# Mutations in a nanobody directed at a putative restriction endonuclease

The target was a putative restriction endonuclease from *Thermoflexibacter ruber*.

Target sequence: MHYRDEFSVLPQLSLELSGEKIIPDISIFPLMEYNWLFDEVRLTQPPLIVIEILSPKQSIDDLTDKISIYLNSGVKSYWVVIPTFKTIHIIYGNKQTATFLSGKIKDPATGVEIDMDEIFR

Starting nanobody sequence: QVQLQESGGGLVQAGGSLRLSCAASRSIFDFNSMNWYRQPPGMQRELVATIYYVGTTDYADSVKGRFTISRDRARNTVYLQMNSLKPEDTGVYYCNAVGYNPSARGYDDYWGQGTQVTVSS

Folding the sequences together gives this model.
């Protein structure tokens, strides 16, 4: 709603970050014209936020191993969502962490707000 | 390199107002956040106000409703408007920015040198 007017939310976007090809579940970018997004994003900028949701076939290590890939490439925050426990773990800055339960979450790196209750159902 | 320069400190009577400025040597919209900290005499430095990448704000409870953080893209400057000042607001006020450093492939904190605010009875 309000955040969709200010940000581009892209599911399953193929990225190349620091020479690594990676496809996060959700990538959040600044809102841009569609053509500008494809040209500029591929050439100049990582996503603001990457969100990965733990699936039944993954381990937590599969997601935590990506912390350095995302943060060292300039992603401002990395959200690790664990649906079974309805927890969200946000890693940002110099590997600072914040953990949230369900509810409205304000990203500590960017200030983006998301209501995670609508995601977990 | 990022340089931050504070200005606008001084001596003011209780109930008065001051506006602090923090000029940055590069775009303030590249940072995750910009912050004001203060260090009261004989105490540890404490966070006062934050403006995030998206423009939302947070404040310490002790200053809510009295202080306002804002920014000006054209001047690369962050402000702290301080109203209804109290003697307990006395201290050195520091500008801080958190941002990605591509050369280090990581995040850095950047600090100004500080500006003195003294609130007298």
């Amino acid at each position: 709603m309000h955040y969709r007017d200010e940000f581009s939310v892209l599911p399953q976007l193929s990225l190349e970050l620091s020479g690594e090809k990676i496809i996060p579940d959700i990538s959040i970018f600044p809102l841009m014209e569609y053509n500008w997004l494809f040209d500029e994003v591929r050439l100049t900028q990582p996503p603001l936020i990457v969100i990965e949701i733990l699936s039944p076939k993954q381990s937590i290590d599969d997601l935590t191993d990506k912390i350095s890939i995302y943060l060292n490439s300039g992603v401002k925050s990395y959200w690790v969502v664990i649906p079974t426990f309805k927890t969200i773990h946000i890693i940002y800055g110099n590997k600072q962490t914040a953990t949230f339960l369900s509810g409205k979450i304000k990203d500590p790196a960017t200030g983006v707000e998301i209501d995670m209750d609508e995601i977990f159902r | 390199q990022v340089q931050l320069q504070e200005s606008g400190g001084g001596l003011v009577q209780a109930g008065g107002s001051l506006r602090l400025s923090c000029a940055a040597s590069r775009s303030i919209f590249d940072f995750n956040s910009m912050n004001w900290y203060r260090q009261p005499p004989g105490m540890q430095r404490e966070l006062v106000a934050t403006i995030y990448y998206v423009g939302t704000t947070d404040y310490a409870d002790s200053v809510k409703g009295r202080f306002t953080i804002s920014r000006d893209r054209a001047r690369n400057t962050v402000y702290l408007q301080m109203n209804s000042l109290k003697p307990e607001d006395t201290g050195v006020y520091y500008c801080n920015a958190v941002g990605y450093n591509p050369s280090a492939r990581g995040y850095d904190d950047y600090w100004g040198q500080g500006t003195q605010v003294t609130v007298s009875s």

All structures and effects on binding described here were inferred by computation, and none was observed experimentally.

## Step 1: G106K

Gly106, in the nanobody's CDR3, only grazed target Asn94. Replacing it with lysine was predicted to be harmful, and the starting design remained the baseline. The variant could not be placed reliably on the target, and so faint an original contact did not explain the result.

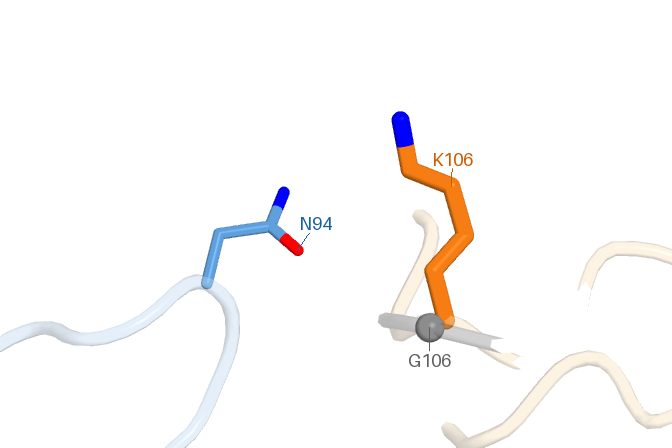
G106K beside target Asn94, with the old side chain in gray, the new one in orange and the target in blue. Dashes in these pictures mark polar contacts in a single prediction; the text follows the consensus of the predictions, so the two can differ.

## Step 2: V54L/Y107F

Val54 in CDR2 lay against target Phe7 and Thr110 through Val112, sharing a backbone hydrogen bond with Thr110. Tyr107 in CDR3 touched target Gly93, hydrogen-bonded to Asn94 through its backbone, and to the Gly74–Lys76 backbone through its hydroxyl. By the model, the double mutant was far less likely to bind, and it was dropped. No dependable pose emerged. Leucine may have crowded its site, or the missing hydroxyl may have mattered.

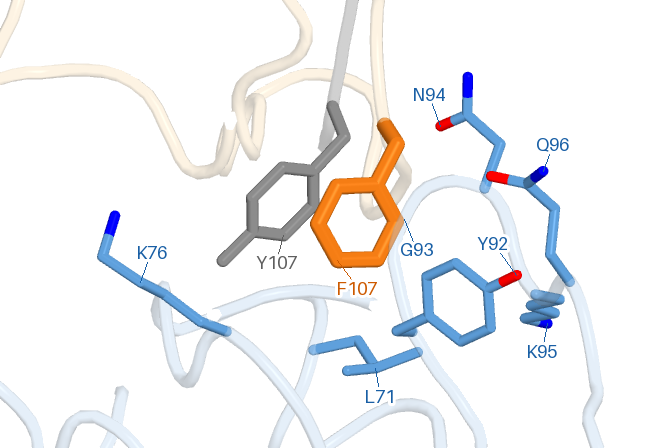
Y107F near target Lys76, Gly93 and Asn94, with the variant laid onto the earlier pose.

## Step 3: Y53F/Y100N

Tyr53 in CDR2 rested on target Leu48, Lys76 and Thr110. Tyr100 in CDR3 covered target Asn72 through Gly74 and hydrogen-bonded to the Asn72 backbone. The pair was predicted to be very harmful, so the baseline stood. The model found no convincing complex, perhaps because asparagine lacked the reach and flat surface of tyrosine, although neither mutation was tested alone.

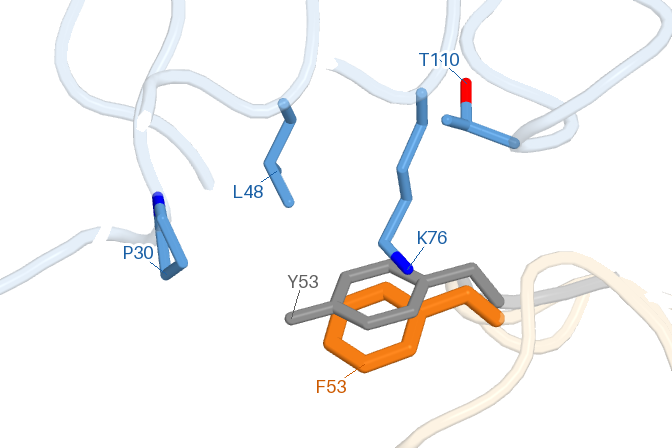
Y53F superimposed on the earlier pose, near target Leu48, Lys76 and Thr110.

## Step 4: D30G/T56S

The backbone of Asp30 in CDR1 hydrogen-bonded to target Lys76, while Thr56 in CDR2 brushed target Lys106 and Gly111. Binding became much less likely in the model, and the variant was discarded. Its placement was uncertain. Glycine could in principle have kept a backbone bond, but its flexibility may have loosened CDR1.

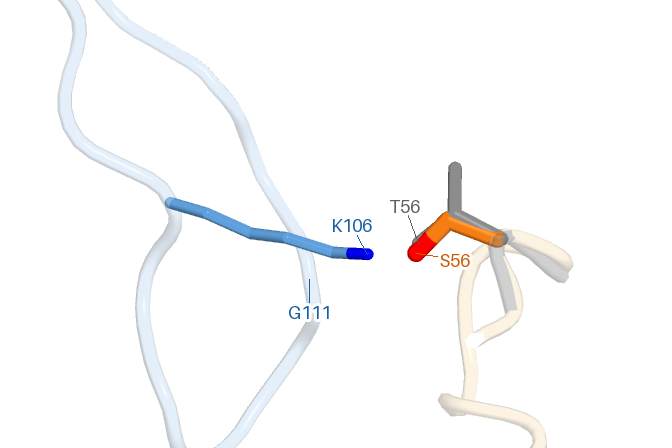
T56S near target Lys106 and Gly111, overlaid on the earlier pose.

## Step 5: N32K

Asn32 in CDR1 leaned against target Lys76 and hydrogen-bonded to it. Lysine here was predicted to be strongly harmful and was not retained. No trustworthy pose was obtained. The likely cause was a longer, positively charged side chain placed beside the target's own lysine.

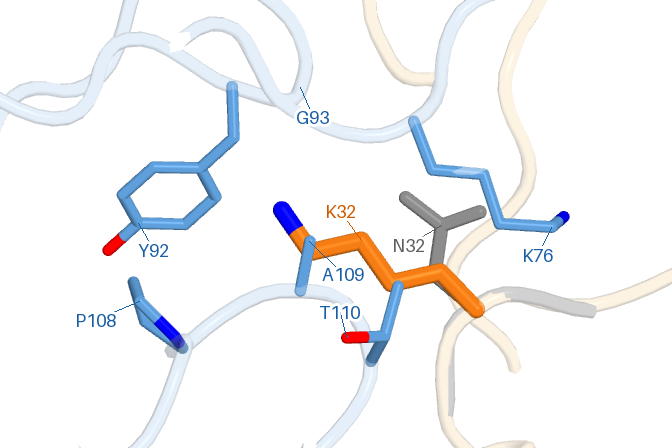
N32K laid onto the earlier pose, near target Lys76 and Ala109.

## Step 6: T56S/G106K

Nanobody Thr56 made only glancing contact with target Lys106 and Gly111, as did nanobody Gly106 with target Asn94. Together, the mutations were predicted to be helpful, and both entered the baseline. Ser56 kept the same faint contacts, the new lysine found no stable partner, and nanobody Tyr107 gained packing against target Val75.

Comparison with step 1 indicated that T56S helped when G106K was present, although the contacts did not reveal why. Both mutations had appeared in rejected variants, so those results alone were a poor guide to the combination.

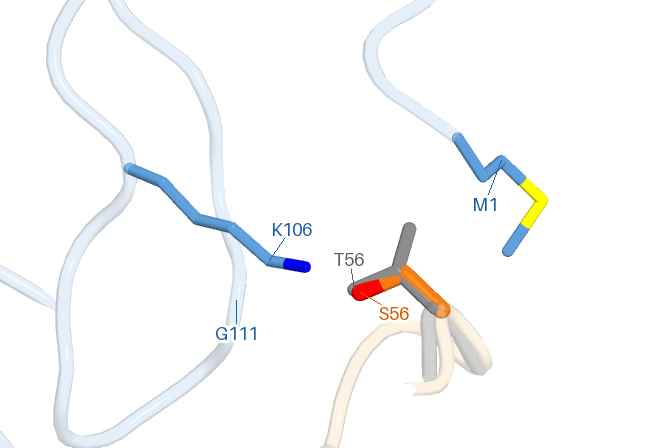
T56S with target Met1, Lys106 and Gly111.

## Step 7: N32D/G99Q/A104T

Nanobody Asn32 hydrogen-bonded to target Lys76 and touched both it and Ala109. Gly99 and Ala104 in CDR3 had no consistent contact. The model rated the triple mutant more likely to bind, and it became the baseline.

Asp32 formed a salt bridge with target Lys76, while Gln99 and Thr104 remained unengaged. The pose also shifted. Nanobody Tyr53 left target Leu48 and Lys76 for Pro30, and nanobody Tyr52 lost its packing against target Lys106. Nanobody Ser56 gained a hydrogen bond to the target's Gly111 backbone, and the backbone of neighbouring Thr57 gained one to target Lys106. Charge pairing at position 32 was a plausible reason, consistent with step 5, but it was not separated from the other two mutations.

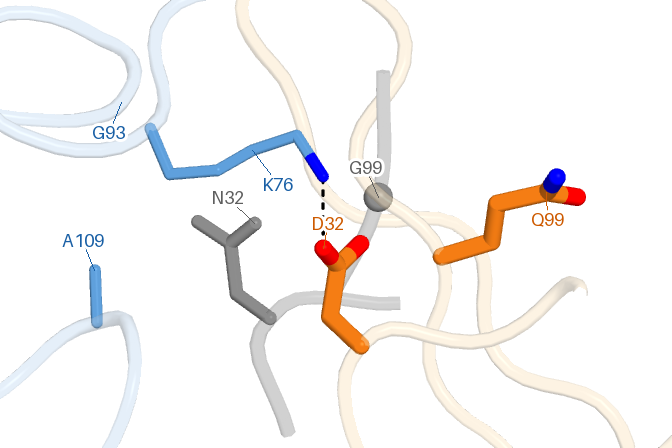
N32D and G99Q with target Lys76, Gly93 and Ala109.

## Step 8: G55Y

Gly55 in CDR2 sat just within reach of Tyr3, in a target helix. With tyrosine in its place, the nanobody was far less likely to bind, by the model, so glycine stayed. No reliable complex was produced. The ring may have had no room, or the CDR2 turn may have needed backbone angles that favor glycine.

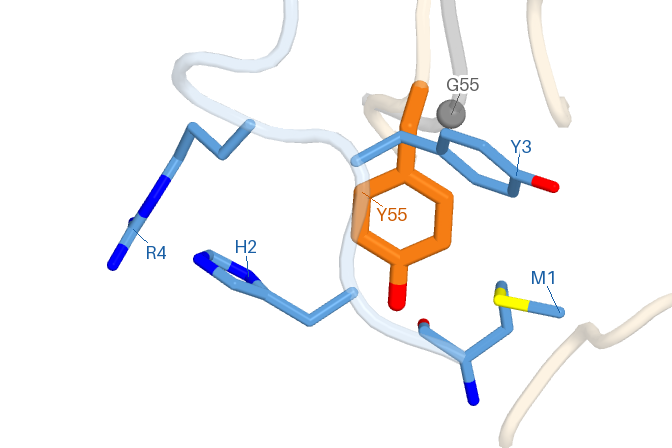
G55Y overlaid on the earlier pose, beside target Met1 through Arg4.

## Step 9: V54F/G55L

Nanobody Val54 now rested against Val112 in a target strand, and adjacent Gly55 skimmed target Tyr3. Enlarging both was predicted to be very harmful, and the baseline was unchanged. The pose was unresolved. Together with steps 2 and 8, this suggested little space around the tip of CDR2.

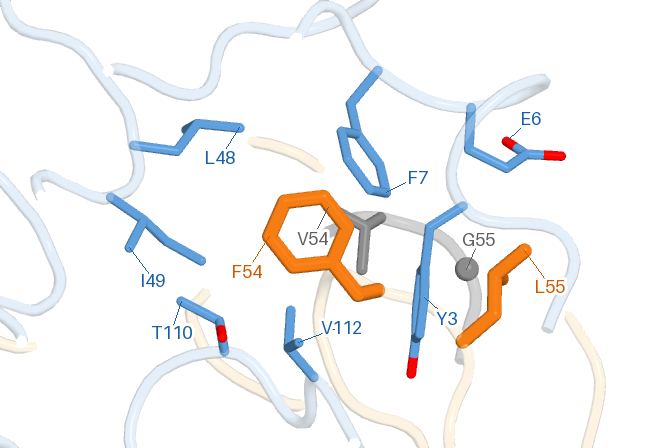
V54F/G55L near target Tyr3, Phe7 and Val112.

## Step 10: R105I

Arg105 in CDR3 lay against target Leu71, Asn72 and Asn94. Its side chain hydrogen-bonded to the target's Gly93 backbone, and its main chain paired with that of Asn94. Isoleucine was predicted to be helpful and was carried forward.

Ile105 lost the Gly93 bond but kept the backbone pairing and the packing against the target helix at Leu71 and Asn72. Nanobody Tyr107 gained contact with target Gly93 and Asn94, including a backbone hydrogen bond to the latter. A compact hydrophobic side chain probably suited Leu71 and may have left room for Tyr107 to settle.

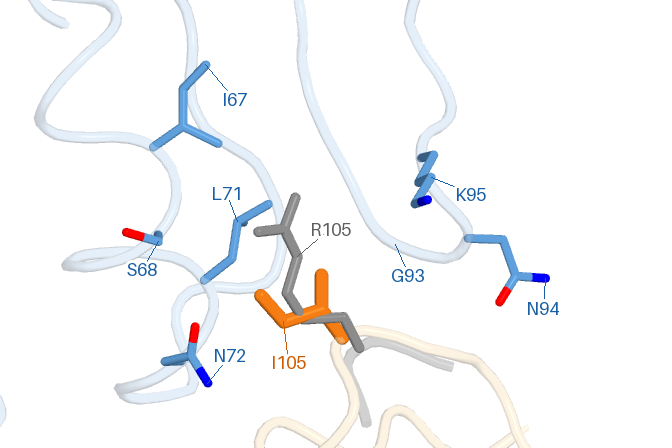
R105I with target Leu71, Asn72, Gly93 and Asn94.

## Step 11: Y100K/Y107R

Nanobody Tyr100 hydrogen-bonded to the target's Leu71 backbone and covered Gly74 and Lys76, while nanobody Tyr107 engaged target Gly93 and Asn94. The two basic replacements made binding much less likely, by the model, and were rejected. No credible pose remained. Losing both rings and adding positive charge near target Lys76 could each have contributed.

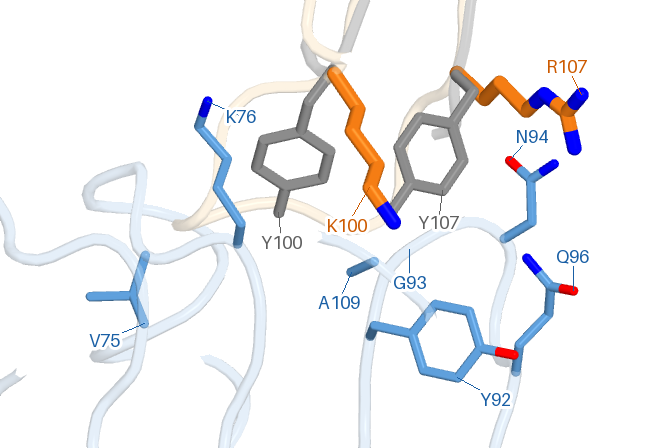
Y100K/Y107R laid onto the earlier pose, near target Lys76, Gly93 and Asn94.

## Step 12: D32E/Y107F

Nanobody Asp32 held the salt bridge to target Lys76, and nanobody Tyr107 lay over target Gly93 and Asn94. These conservative mutations were predicted to be highly harmful together, and neither was kept. The model could not position the variant with confidence. Glutamate preserved the charge but may have been too long; alternatively, the tyrosine hydroxyl mattered in a way the baseline contacts did not show.

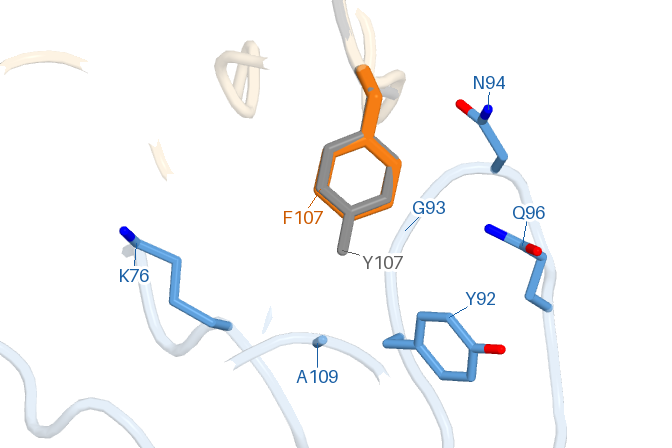
Y107F superimposed on the earlier pose, near target Lys76, Gly93 and Asn94.

## Step 13: S56P/P102R/Y107F

Nanobody Ser56 touched target Tyr3 and hydrogen-bonded to the Gly111 backbone. Pro102 in CDR3 sat against target Asn72 and Gly74, its backbone bonding to Asn72, and nanobody Tyr107 met target Gly93 and Asn94. The modelled variant was far less likely to bind and was set aside. It had no well-defined pose. Two hydroxyls and a proline that probably stiffened CDR3 were lost at once, so no single cause could be assigned.

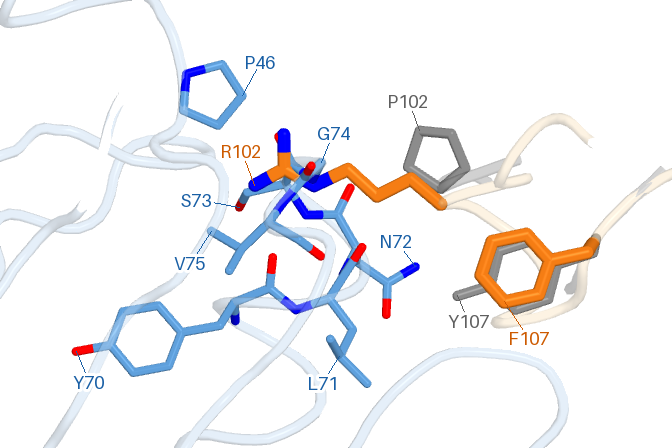
Y107F and P102R overlaid on the earlier pose, near target Leu71, Asn72 and Gly74.

## Step 14: D58N/P102V

Asp58 in CDR2 formed a salt bridge with target Lys106, and nanobody Pro102 contacted target Asn72 and Gly74. This combination was predicted to be very harmful, leaving the baseline in place. Asn58 scarcely reached the lysine. Val102 still touched target Asn72 but lost the hydrogen bond and the Gly74 contact, while nanobody Tyr100 gained packing against target Gly93. That gain apparently could not offset losses in two loops.

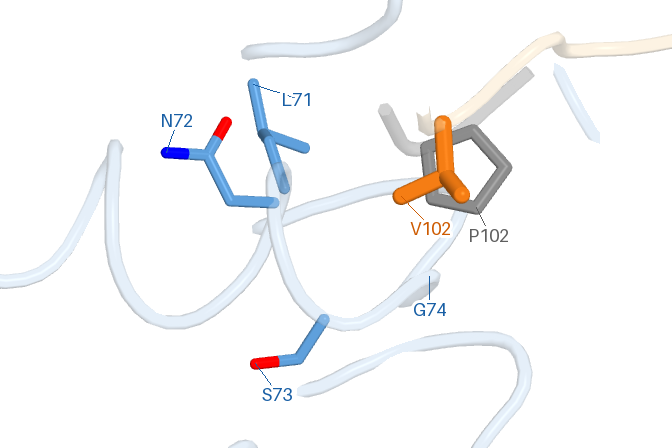
P102V beside target Leu71 through Gly74.

## Step 15: D58E/I105Y/Y107T

On the nanobody, Asp58 paired with target Lys106, Ile105 rested on target Leu71 and Asn72, and Tyr107 covered target Gly93 and Asn94. By the model, changing all three made binding far less likely, and the variant was dropped. No reliable arrangement was found. A longer acid, extra bulk against the helix and the loss of the ring at 107 were all possible causes.

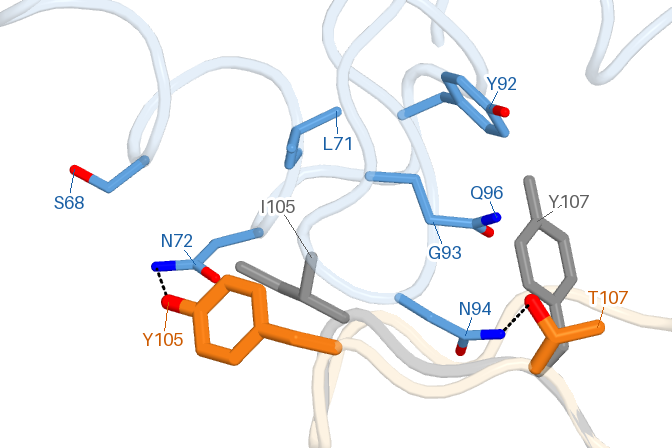
I105Y and Y107T near target Leu71, Asn72, Gly93 and Asn94.

## Step 16: T57N/D58L/Y107W

Nanobody Thr57 and Asp58 held target Lys106 through a backbone hydrogen bond and a salt bridge, respectively, while nanobody Tyr107 contacted target Gly93 and Asn94. The set was predicted to be severely harmful and was not adopted. The nanobody took a different pose, with Asn57 unengaged, Leu58 against target Thr44, and Trp107 against target Pro30, Arg42 and Gln45. These new contacts probably reflected loss of the original fit.

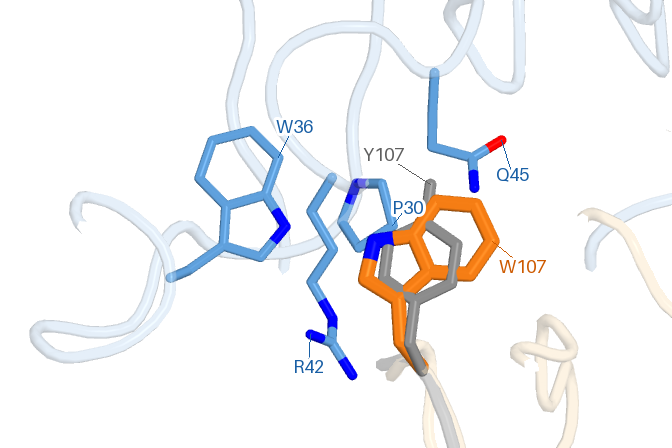
Y107W near target Pro30, Arg42 and Gln45, with the old binder laid onto the new pose.

## Step 17: V54T/Y100H

Nanobody Val54 touched target Val112, and nanobody Tyr100 spanned target Gly74 and Lys76 while bonding to the Leu71 backbone. The model judged the variant much less likely to bind, so the baseline held. Its pose could not be established. Threonine put a polar group at a hydrophobic contact, and histidine may have been too short to replace tyrosine.

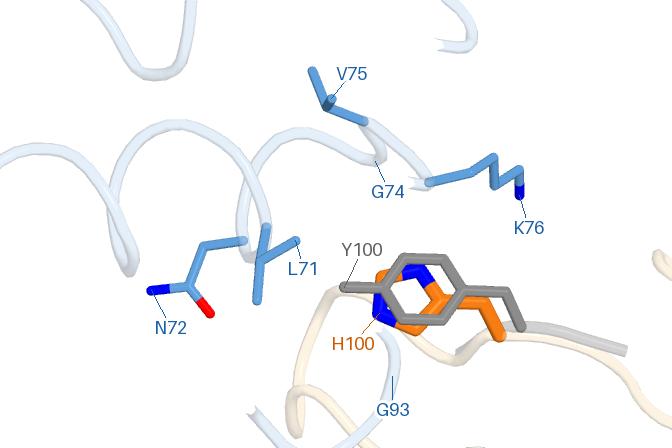
Y100H near target Leu71, Gly74 and Lys76.

## Step 18: P102A/I105R/D108N

In CDR3, Pro102 contacted target Asn72 and Gly74, Ile105 engaged target Leu71, Asn72 and Asn94, and Asp108 had no lasting partner. The mutations were predicted to be very harmful and were discarded. Ala102 retained only packing against target Asn72. Arg105 touched and hydrogen-bonded to target Asn72 and Asn94 but lost Leu71, and nanobody Tyr107 lost its hold on target Asn94. This roughly reversed step 10, suggesting that arginine disturbed Tyr107, although the other mutations may have contributed.

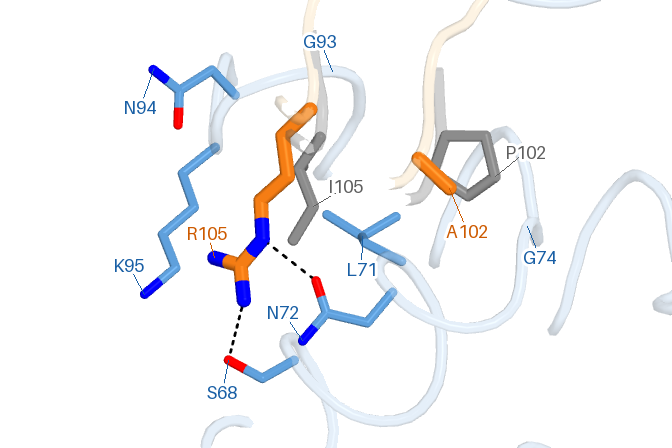
I105R and P102A with target Leu71, Asn72, Gly74 and Asn94.

## Combined mutations: N32D/T56S/G99Q/A104T/R105I/G106K

The best design was the baseline reached in step 10. By the model, it was far more likely to bind than the starting nanobody, although its interface was predicted with only moderate confidence.

Final sequence: QVQLQESGGGLVQAGGSLRLSCAASRSIFDFDSMNWYRQPPGMQRELVATIYYVGSTDYADSVKGRFTISRDRARNTVYLQMNSLKPEDTGVYYCNAVQYNPSTIKYDDYWGQGTQVTVSS

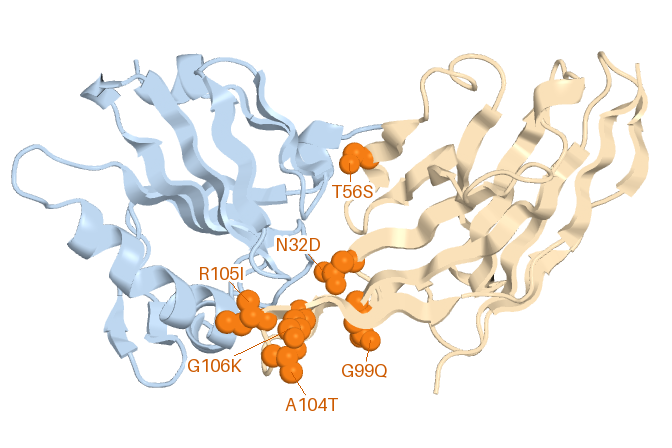
The final complex, with the target in pale blue, the nanobody in pale orange and the mutated side chains as orange spheres.

## What the predictions favored

The predictions favored a short acidic side chain opposite each of two target lysines: nanobody Asp32 at Lys76 and nanobody Asp58 at Lys106. In CDR2 they favored small residues, with hydrophobic Val54 against target Val112, glycine at 55, and Ser56 bonding to the target's Gly111 backbone. Nanobody Tyr52 added packing against target Thr110 and Gly111, as did nanobody Tyr53 against target Pro30.

In CDR3, the preferred arrangement placed aromatic Tyr100 and rigid Pro102 over the target's Leu71–Lys76 segment, compact hydrophobic Ile105 against its helix, and Tyr107 on its Gly93 and Asn94. The retained mutations at nanobody positions 99, 104 and 106 made no stable contacts.

The predictions disfavored positive charge facing target Lys76, bulk at the CDR2 tip, and arginine in place of isoleucine at 105. Every variant that replaced nanobody Val54, Asp58, Tyr100, Pro102 or Tyr107 was also predicted to be much less likely to bind. This argued for preserving them, although none was mutated alone.